# Designing an antibody Fv against a bacterial heme peroxidase family protein

The target is a bacterial protein annotated as containing a plant heme peroxidase family profile domain.

Target sequence, possibly a single domain: MMLDKAQLLGLTAPEMTVLVGGMRALGISSDNNGVFTETPGKLTNDFFVNLLDMNVEWKPSAKKVYEATDRSTGDKVRTATRVDLVFGSNSQLRALAEVYASDDGKEKFVNDFISAWNKVMNADLL

Starting VH and VL, each numbered sequentially: VH: QVHLQQSGAELLRPGTSVKMSCKASGYNFIGGLHGWTKQRPGHGLEWIGDIPPLFNTINYNEKFKGKATLTADKSSSTAYMQFSSLTSEDSAIYYCARWGLSLESFELKYYWGQGTSVTVSS VL: DIILTQDELSNPVTSGESVSISCRSSKSLLSDDGDTYLNWFLQRPGQSPQLLIYLVRHRNSGVSDRFSGSGSGTDFTLEISRVKAEDVGVYYCQQLYNGKRTFGGGTKLEIK

Folding the sequences together gives this model.
């Protein structure tokens, strides 16, 4: 489970949340899954905003890959992994994702990401 | 498959400079922290510094400030280290290493290059 | 500056036996966040170093359960049970304190 893996890294749930959302905003992915932003490389909160988009429906599309389709047009608009989608489905993690998706959460997200990144990278954890 | 390919061996004269490269493949370059380590024959490992391509917040060992210069080129996925004013004490193997979060497994991964041998002789 | 001291092993180790490798720090490595940033690396002959243990006791992915780490504050130990030929090399402890990294001098493990 992701919360157990975060504890092994010495990370809190908010730290895990911003690391995933921030690294996805930077375009860090295999096969572009979870990269929900039009500006990969910039630390926007787009991951959270687009994860929580009520106008899309998520369905499995391939082994360990999920696909979002726009409910009104039927167009395929995004792809993700289960790691990404847990922030929309798990009650604790969704609450955190909602904080970071808000307009008021943009500055908090950036600051929290930088803090979590420095913690993980400076600790030489792996 | 993650791979760090370092530039080839260097034979140099004292007082010159050298720039070593470490090309990354098999992962997203900006998602990690890239570090450099010196190992002289019969000596242990000595950390030189590290650079996160994302933030350009370079962290140097005080011993190497002014001696080493770390840079990163995002477009070529290559980290560089330049040494200036070479002396015989700079003869060593220099390793690049990378660690970063894998979002596929939610684990930190640590990878090393093969090393670059530098020989400084009069 | 933090200095990490590693003792030498007095004799080559018999295959199948256990060995303990020590690392002592000149300062406590306990961070204000409650974690202790001490890692162990193995460098096999002719190879680059590889991470074995992080945060004192956590095995890196793919590392045998024959390796275990322990310790706190200034005194740390790497235990290797049922030593095999593949374990030959130099073992380094490494610390991170205030964003600076230091390696111990290394402990060479040989098998007779």
């Amino acid at each position: 489970m992701m919360l157990d893996k975060a504890q092994l890294l010495g990370l809190t749930a908010p730290e895990m949340t911003v690391l995933v959302g921030g690294m996805r905003a930077l375009g860090i992915s295999s096969d572009n899954n979870g990269v929900f932003t039009e500006t990969p490389g910039k630390l926007t909160n787009d991951f959270f905003v687009n994860l929580l988009d009520m106008n899309v429906e998520w369905k499995p599309s391939a082994k360990k890959v999920y696909e979002a389709t726009d409910r009104s047009t039927g167009d395929k608009v995004r792809t993700a992994t289960r790691v990404d989608l847990v922030f929309g489905s798990n009650s604790q993690l969704r609450a955190l994702a909602e904080v970071y998706a808000s307009d008021d959460g943009k500055e908090k997200f950036v600051n929290d990401f930088i803090s979590a990144w420095n913690k993980v990278m400076n600790a030489d954890l792996l | 498959q993650v791979h760090l390919q370092q530039s080839g061996a260097e034979l140099l004269r004292p007082g010159t400079s050298v720039k070593m490269s470490c090309k990354a493949s098999g992962y997203n370059f900006i998602g990690g922290l890239h570090g450099w380590t010196k190992q002289r024959p019969g000596h242990g490992l000595e950390w030189i510094g590290d650079i996160p391509p994302l933030f350009n917040t370079i962290n140097y060992n005080e011993k190497f400030k002014g001696k080493a210069t770390l840079t990163a080129d995002k477009s070529s996925s290559t980290a560089y280290m330049q040494f200036s004013s070479l002396t015989s004490e700079d003869s060593a193997i220099y390793y690049c290493a990378r660690w970063g979060l894998s979002l596929e497994s939610f684990e930190l991964k640590y990878y090393w290059g093969q090393g670059t041998s530098v020989t400084v002789s009069s | 500056d933090i200095i990490l001291t590693q003792d030498e092993l007095s004799n080559p180790v018999t295959s199948g036996e256990s060995v303990s490798i020590s690392c002592r720090s000149s300062k406590s490595l306990l961070s204000d966040d409650g974690d202790t940033y001490l890692n162990w690396f193995l460098q096999r002959p002719g190879q680059s170093p590889q991470l074995l243990i992080y945060l004192v006791r956590h095995r890196n992915s793919g590392v045998s359960d024959r390796f275990s780490g322990s310790g706190s504050g200034t005194d740390f130990t790497l235990e290797i049970s049922r030593v095999k030929a593949e374990d030959v090399g130099v073992y380094y402890c490494q610390q991170l304190y205030n964003g600076k990294r230091t390696f111990g001098g290394g402990t060479k493990l040989e098998i007779k």

Every structure and binding outcome here is a computational prediction, and none comes from an assay.

## 1. What happens on changing VH leucine 108 to methionine and VL asparagine 39 to glutamine?

Predicted binding is unchanged, so the starting design remains the parent. Leu108, in CDR-H3, rests against the target's Leu9, and methionine also reaches Val120 and Met121, to no evident benefit. Neither amide at VL 39 touches the target consistently.

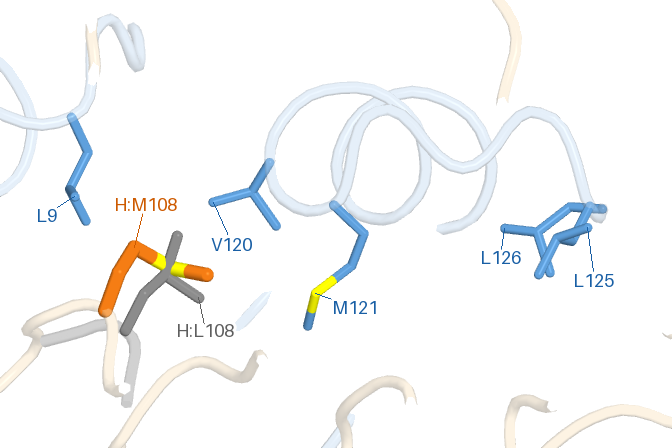
VH leucine 108 (gray) to methionine (orange), with target Leu9, Val120 and Met121 (blue). Here and below, any dashes link polar atoms that lie close in one sampled model; some don't hold up in repeat predictions, and the text doesn't count them.

## 2. How does the Fv respond to VH leucine 33 to tryptophan with VH lysine 109 to valine?

The result is a large predicted loss, and both changes are dropped. In the parent, Leu33 of CDR-H1 meets the target's Met121, while Lys109 makes no lasting contact. The new complex cannot be placed reliably. Tryptophan may be too bulky here, but valine could also disturb CDR-H3.

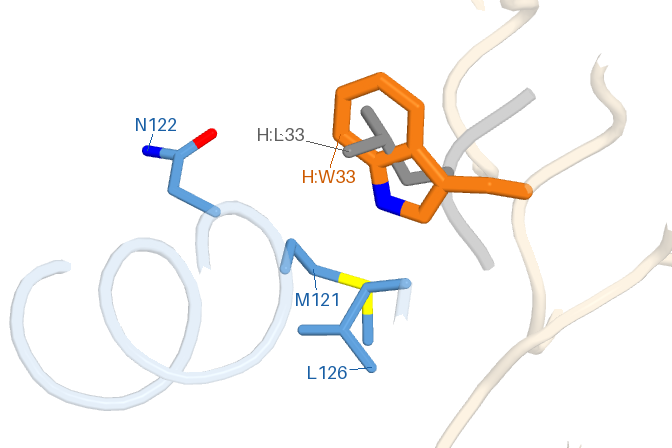
VH leucine 33 to tryptophan, with target Met121, Asn122 and Leu126.

## 3. What does VL aspartate 33 to asparagine do?

Predicted binding is improved, making this the new parent. The CDR-L1 aspartate grazes the target's Lys119, and asparagine grazes both Lys119 and Asp124. Removing a negative charge may ease repulsion from Asp124, though such faint contacts leave the cause uncertain.

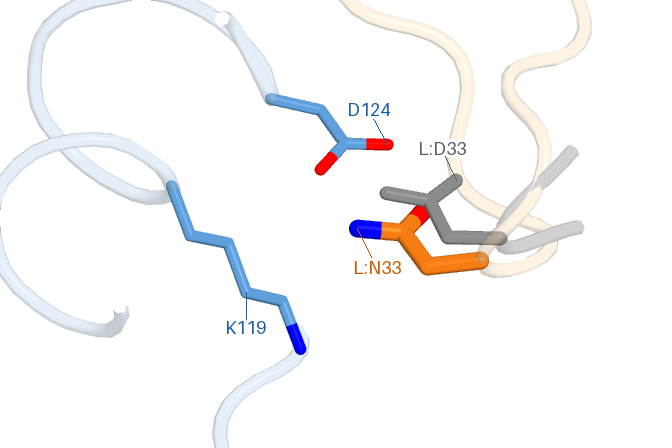
VL aspartate 33 to asparagine, with target Lys119 and Asp124.

## 4. What follows from VH leucine 103 to glycine?

This design is expected to be a weaker binder and is discarded. From CDR-H3, leucine covers the target's helical Val20, Met23 and Arg24, whereas glycine offers only a backbone hydrogen bond to Arg24. Nearby residues gain contacts, but VH Leu54 and Ser105 each lose one. Uncovering the nonpolar patch and loosening the loop probably outweigh the new bond.

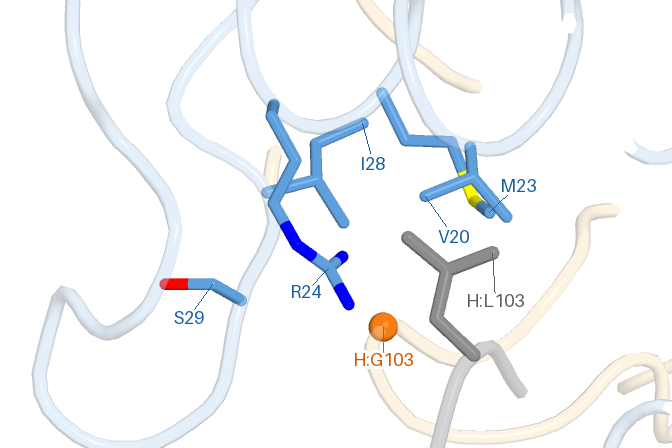
VH leucine 103 to glycine, with target Val20, Met23 and Arg24.

## 5. What is the effect of VH glutamate 107 to valine?

The modelled interaction gets weaker, so glutamate stays. This CDR-H3 residue only brushes the target's Lys5, and valine has no regular contact. Opposite charges attract even without close packing, which may explain the loss.

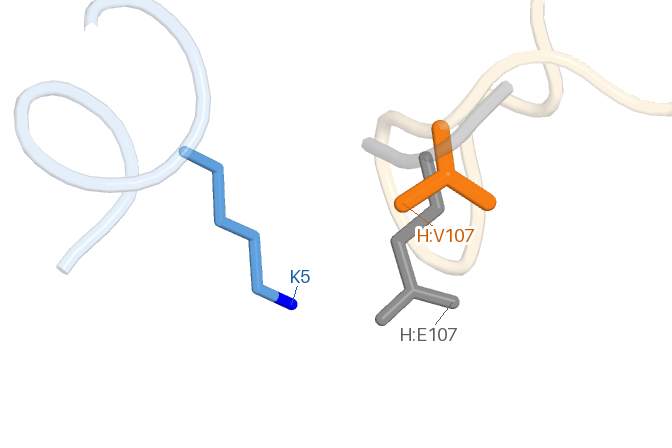
VH glutamate 107 to valine, with target Lys5.

## 6. How does VH leucine 54 to asparagine fare?

Predicted binding is reduced, and the parent stands. In CDR-H2, leucine nestles against the target's Leu26 and Phe113, while asparagine merely skims Leu26. VH Phe55, VH Trp99 and VL Tyr37 also lose target contacts. A polar amide seems a poor match for this hydrophobic surface.

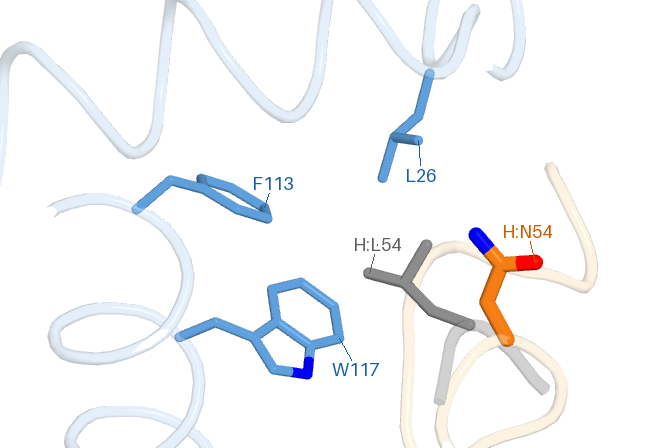
VH leucine 54 to asparagine, with target Leu26, Phe113 and Trp117.

## 7. Does VH serine 105 to threonine matter?

There is no clear predicted gain or loss, so serine stays. Its backbone hydrogen bond to the target's Lys5 fades to a light touch. Meanwhile VH Gly31 gains a backbone bond to target Trp117 and VH Leu101 meets target Leu19, perhaps compensating.

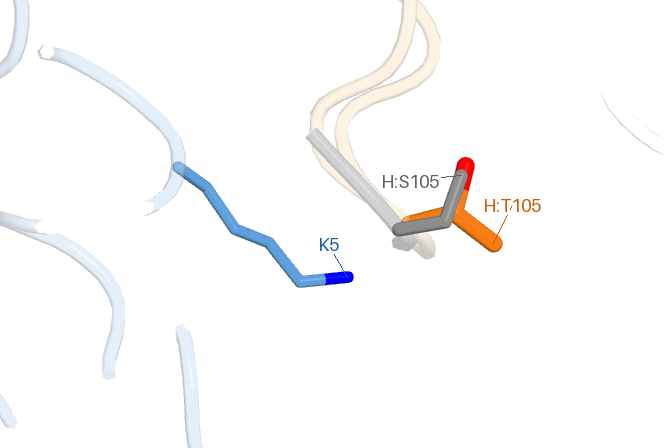
VH serine 105 to threonine, with target Lys5.

## 8. What comes of VH phenylalanine 106 to tryptophan?

The modelled interaction gets stronger, and this design becomes the parent. Phenylalanine, in CDR-H3, sits among the target's Lys5, Ala6, Leu9, Leu11 and Met16. Tryptophan gives up Leu9 in this model but adds Met2, Leu19 and Val20. The larger ring probably fills this mostly nonpolar pocket better, offsetting contacts lost by VH Trp99 and Ser105.

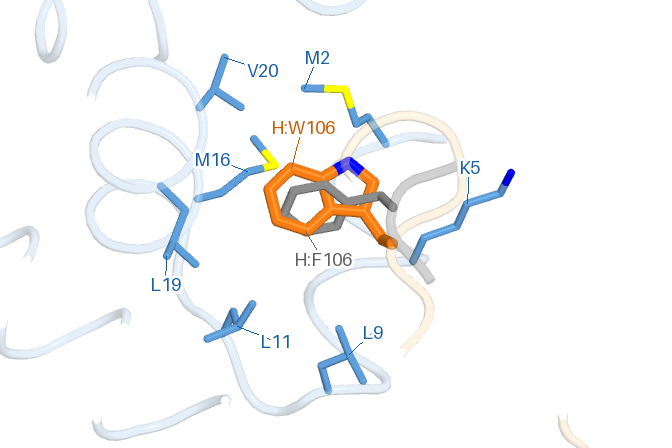
VH phenylalanine 106 to tryptophan, with target Met2, Leu11, Met16, Leu19 and Val20.

## 9. What does VL histidine 58 to threonine bring?

Predicted binding holds level, and histidine is retained. From CDR-L2, it leans on the target's Leu8 and hydrogen bonds to that residue's backbone, while threonine hardly reaches it. VH Trp99 gains contact with target Met121, and VL Leu96 with Ala123. The histidine's bond appears dispensable.

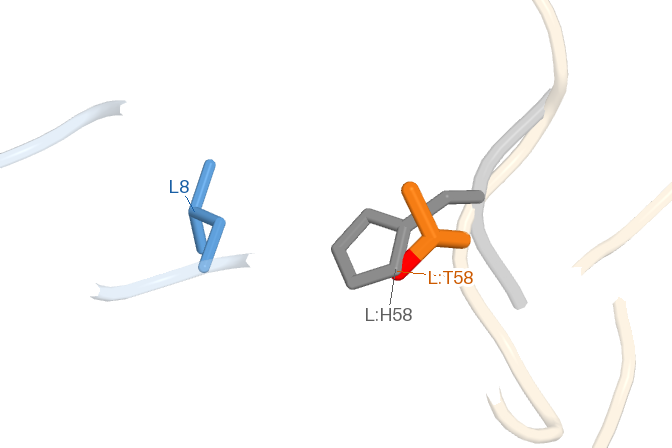
VL histidine 58 to threonine, with target Leu8.

## 10. What happens with VH leucine 103 to isoleucine and VL serine 31 to arginine?

The pair gives a predicted gain and forms the new parent. Isoleucine keeps leucine's contacts with the target's Val20 and Met23 and adds Arg24. In CDR-L1, where serine had no stable contact, arginine lies along target Ala123 and Leu125.

VL Tyr37 gains a hydrogen bond to the backbone of target Val120, and VH Trp99 regains Met121, while VL Tyr54, His58 and Arg101 lose contacts. Wider coverage may explain the gain, but neither change can be credited alone.

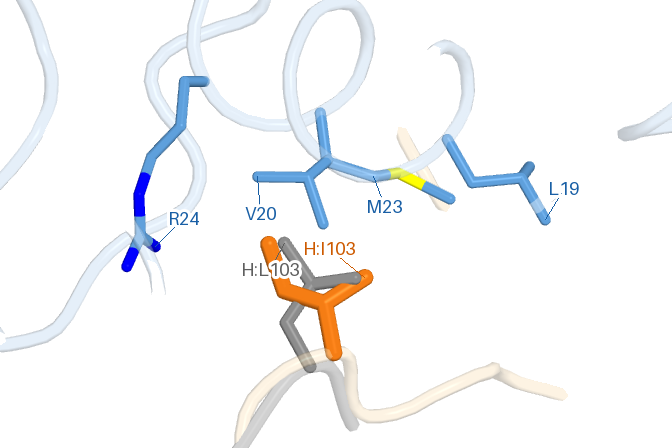
VH leucine 103 to isoleucine, with target Val20, Met23 and Arg24.

## 11. How does VH serine 105 to isoleucine compare?

Predicted binding is unchanged, and the parent is kept. Both residues only graze the target's Lys5, so the larger hydrophobic side chain apparently finds little to bury.

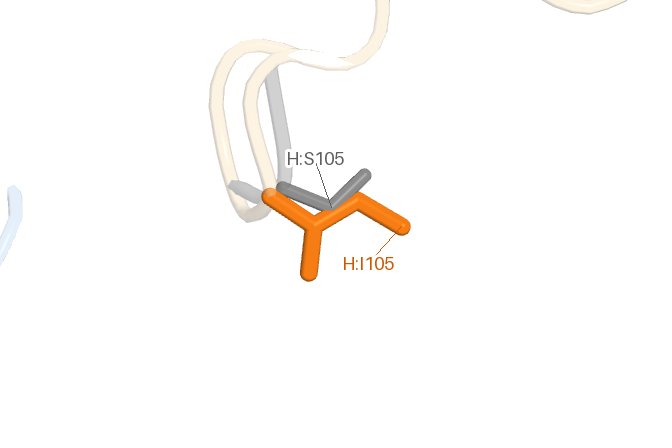
VH serine 105 to isoleucine, with no target residue close enough to draw.

## 12. What results from VL histidine 58 to leucine?

The modelled interaction is about as strong as before, so histidine stays. Its contact with the target's Leu8 gives way to glancing ones with Leu8 and Leu9. VH Leu108 picks up target Val120, while VL Arg31 loses Leu125. As with threonine, the ring seems replaceable.

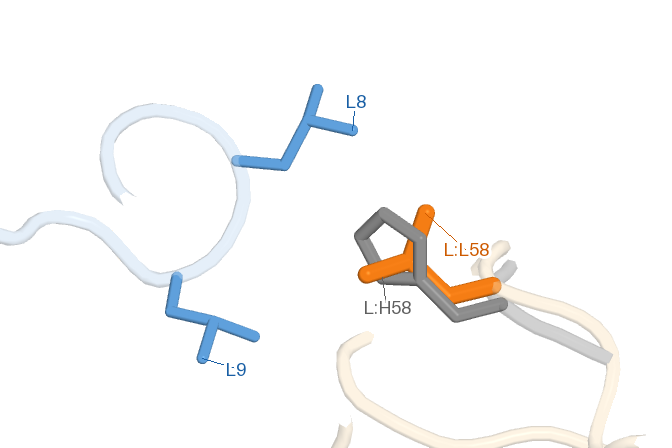
VL histidine 58 to leucine, with target Leu8 and Leu9.

## 13. Does VH asparagine 28 to threonine make a difference?

Predicted binding is much the same, and the change is set aside. Both CDR-H1 residues touch the target's Ile28, but only asparagine hydrogen bonds to the backbone of Leu26. That bond may add little because water can take its place.

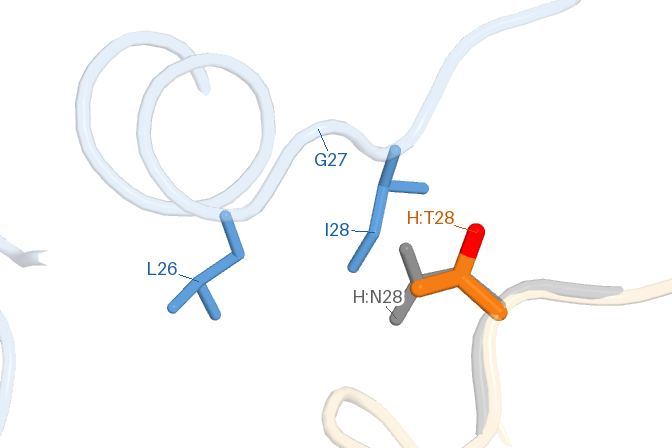
VH asparagine 28 to threonine, with target Leu26, Gly27 and Ile28.

## 14. What is the outcome of VL aspartate 35 to valine?

This design is expected to bind about as well as the parent, which stays. The CDR-L1 aspartate skims the target's Leu9 and Gly10, and valine also skims Leu8. Both are probably too peripheral for their chemistry to count.

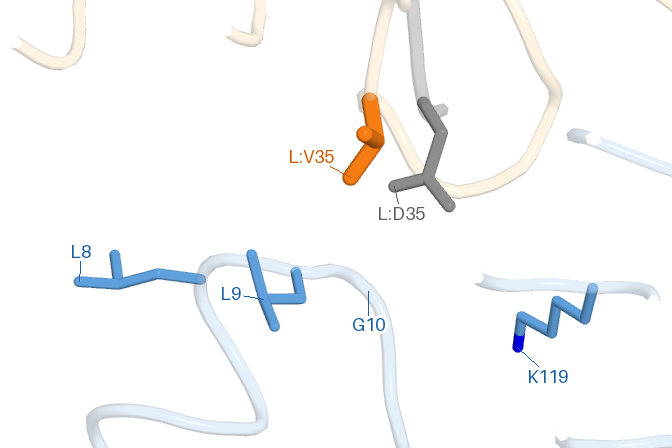
VL aspartate 35 to valine, with target Leu8, Leu9 and Gly10.

## 15. How does VL asparagine 98 to methionine perform?

No predicted gain or loss emerges, so asparagine remains. Methionine preserves this CDR-L3 position's backbone hydrogen bond with the target's Ala123, adds another with Asn122, and lies against Asp124 and Leu125. VL Arg31 loses Leu125, however, so one contact may simply replace another.

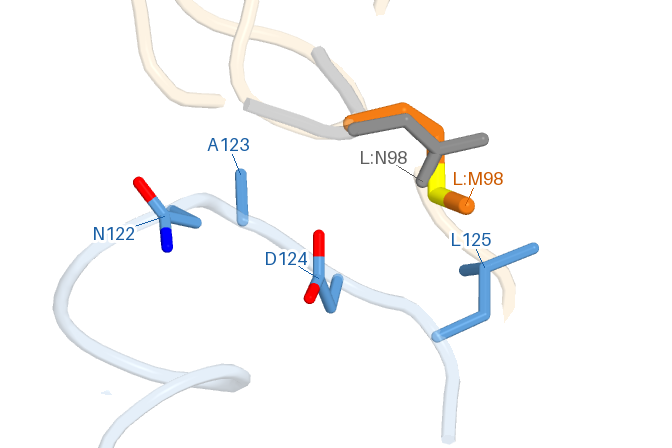
VL asparagine 98 to methionine, with target Asn122, Ala123, Asp124 and Leu125.

## 16. What does VH glycine 31 to serine do?

Predicted binding stays level, and glycine is kept. In CDR-H1 it lightly touches the target's Met23, Ile28, Trp117 and Met121, whereas serine settles against Ile28. VL His58 regains its bond to target Leu8 and VH Leu101 loses Leu19, shifts that may cancel.

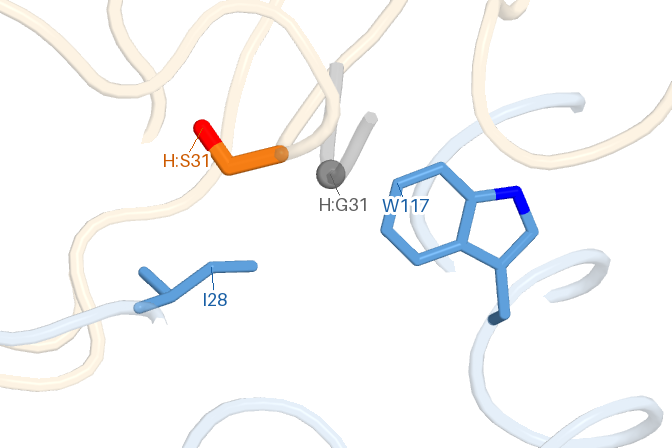
VH glycine 31 to serine, with target Ile28 and Trp117.

## 17. What about VH serine 105 to isoleucine together with VL histidine 58 to leucine?

As with each change alone, predicted binding is unchanged, and the parent stands. Where serine brushes the target's Lys5, isoleucine forms a backbone hydrogen bond, and leucine takes over histidine's contact with Leu8. Both positions appear tolerant.

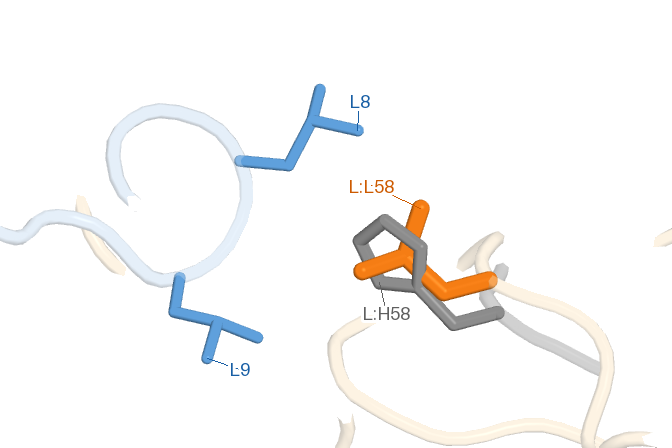
VL histidine 58 to leucine, with target Leu8 and Leu9.

## What does this target want from a binder?

Design 10 is the best overall, with a confidently modelled interface and a large predicted gain over the start. It carries Ile103 and Trp106 in VH, and Arg31 and Asn33 in VL.

Final sequences: VH: QVHLQQSGAELLRPGTSVKMSCKASGYNFIGGLHGWTKQRPGHGLEWIGDIPPLFNTINYNEKFKGKATLTADKSSSTAYMQFSSLTSEDSAIYYCARWGLSIESWELKYYWGQGTSVTVSS VL: DIILTQDELSNPVTSGESVSISCRSSKSLLRDNGDTYLNWFLQRPGQSPQLLIYLVRHRNSGVSDRFSGSGSGTDFTLEISRVKAEDVGVYYCQQLYNGKRTFGGGTKLEIK

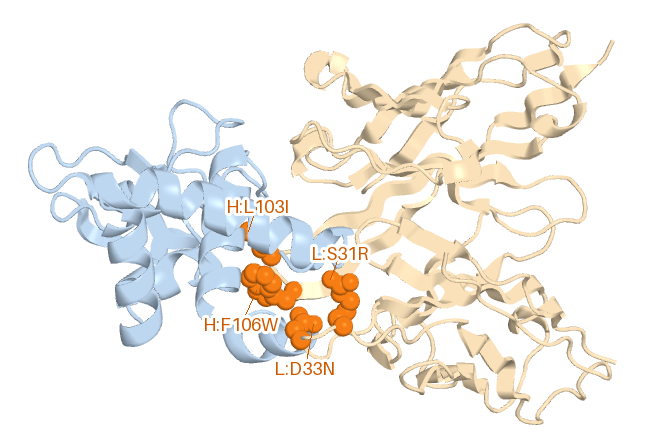
The final complex, with the target pale blue, the binder pale orange and side chains that differ from the start as orange spheres.

The predictions favor hydrophobic coverage of the target's helices. VH 106 suits a large aromatic among target Met2, Leu11, Met16, Leu19 and Val20. VH 103 suits a branched aliphatic side chain over Val20 and Met23, and VH 54 suits leucine against Leu26 and Phe113. VH Phe55, Leu33 and Trp99 extend the modelled interface across target Ile114, Trp117 and Met121.

Around this core, the models favor keeping VH Glu107 near target Lys5 and a neutral amide at VL 33 near Asp124. They also show VH Glu104 in a salt bridge with target Arg24, and VL Tyr37, Asn98 and Gly99 hydrogen bonding to the target's C-terminal backbone. VL Arg31 covers Ala123 and Leu125, though its benefit cannot be separated from that of VH Ile103.

The predictions argue against glycine at VH 103, asparagine at VH 54, valine at VH 107 and, most strongly, tryptophan at VH 33 paired with valine at VH 109. The changes tried at VH 28, 31, 105 and 108 and VL 35, 39, 58 and 98 leave predicted binding about the same, even when they add contacts.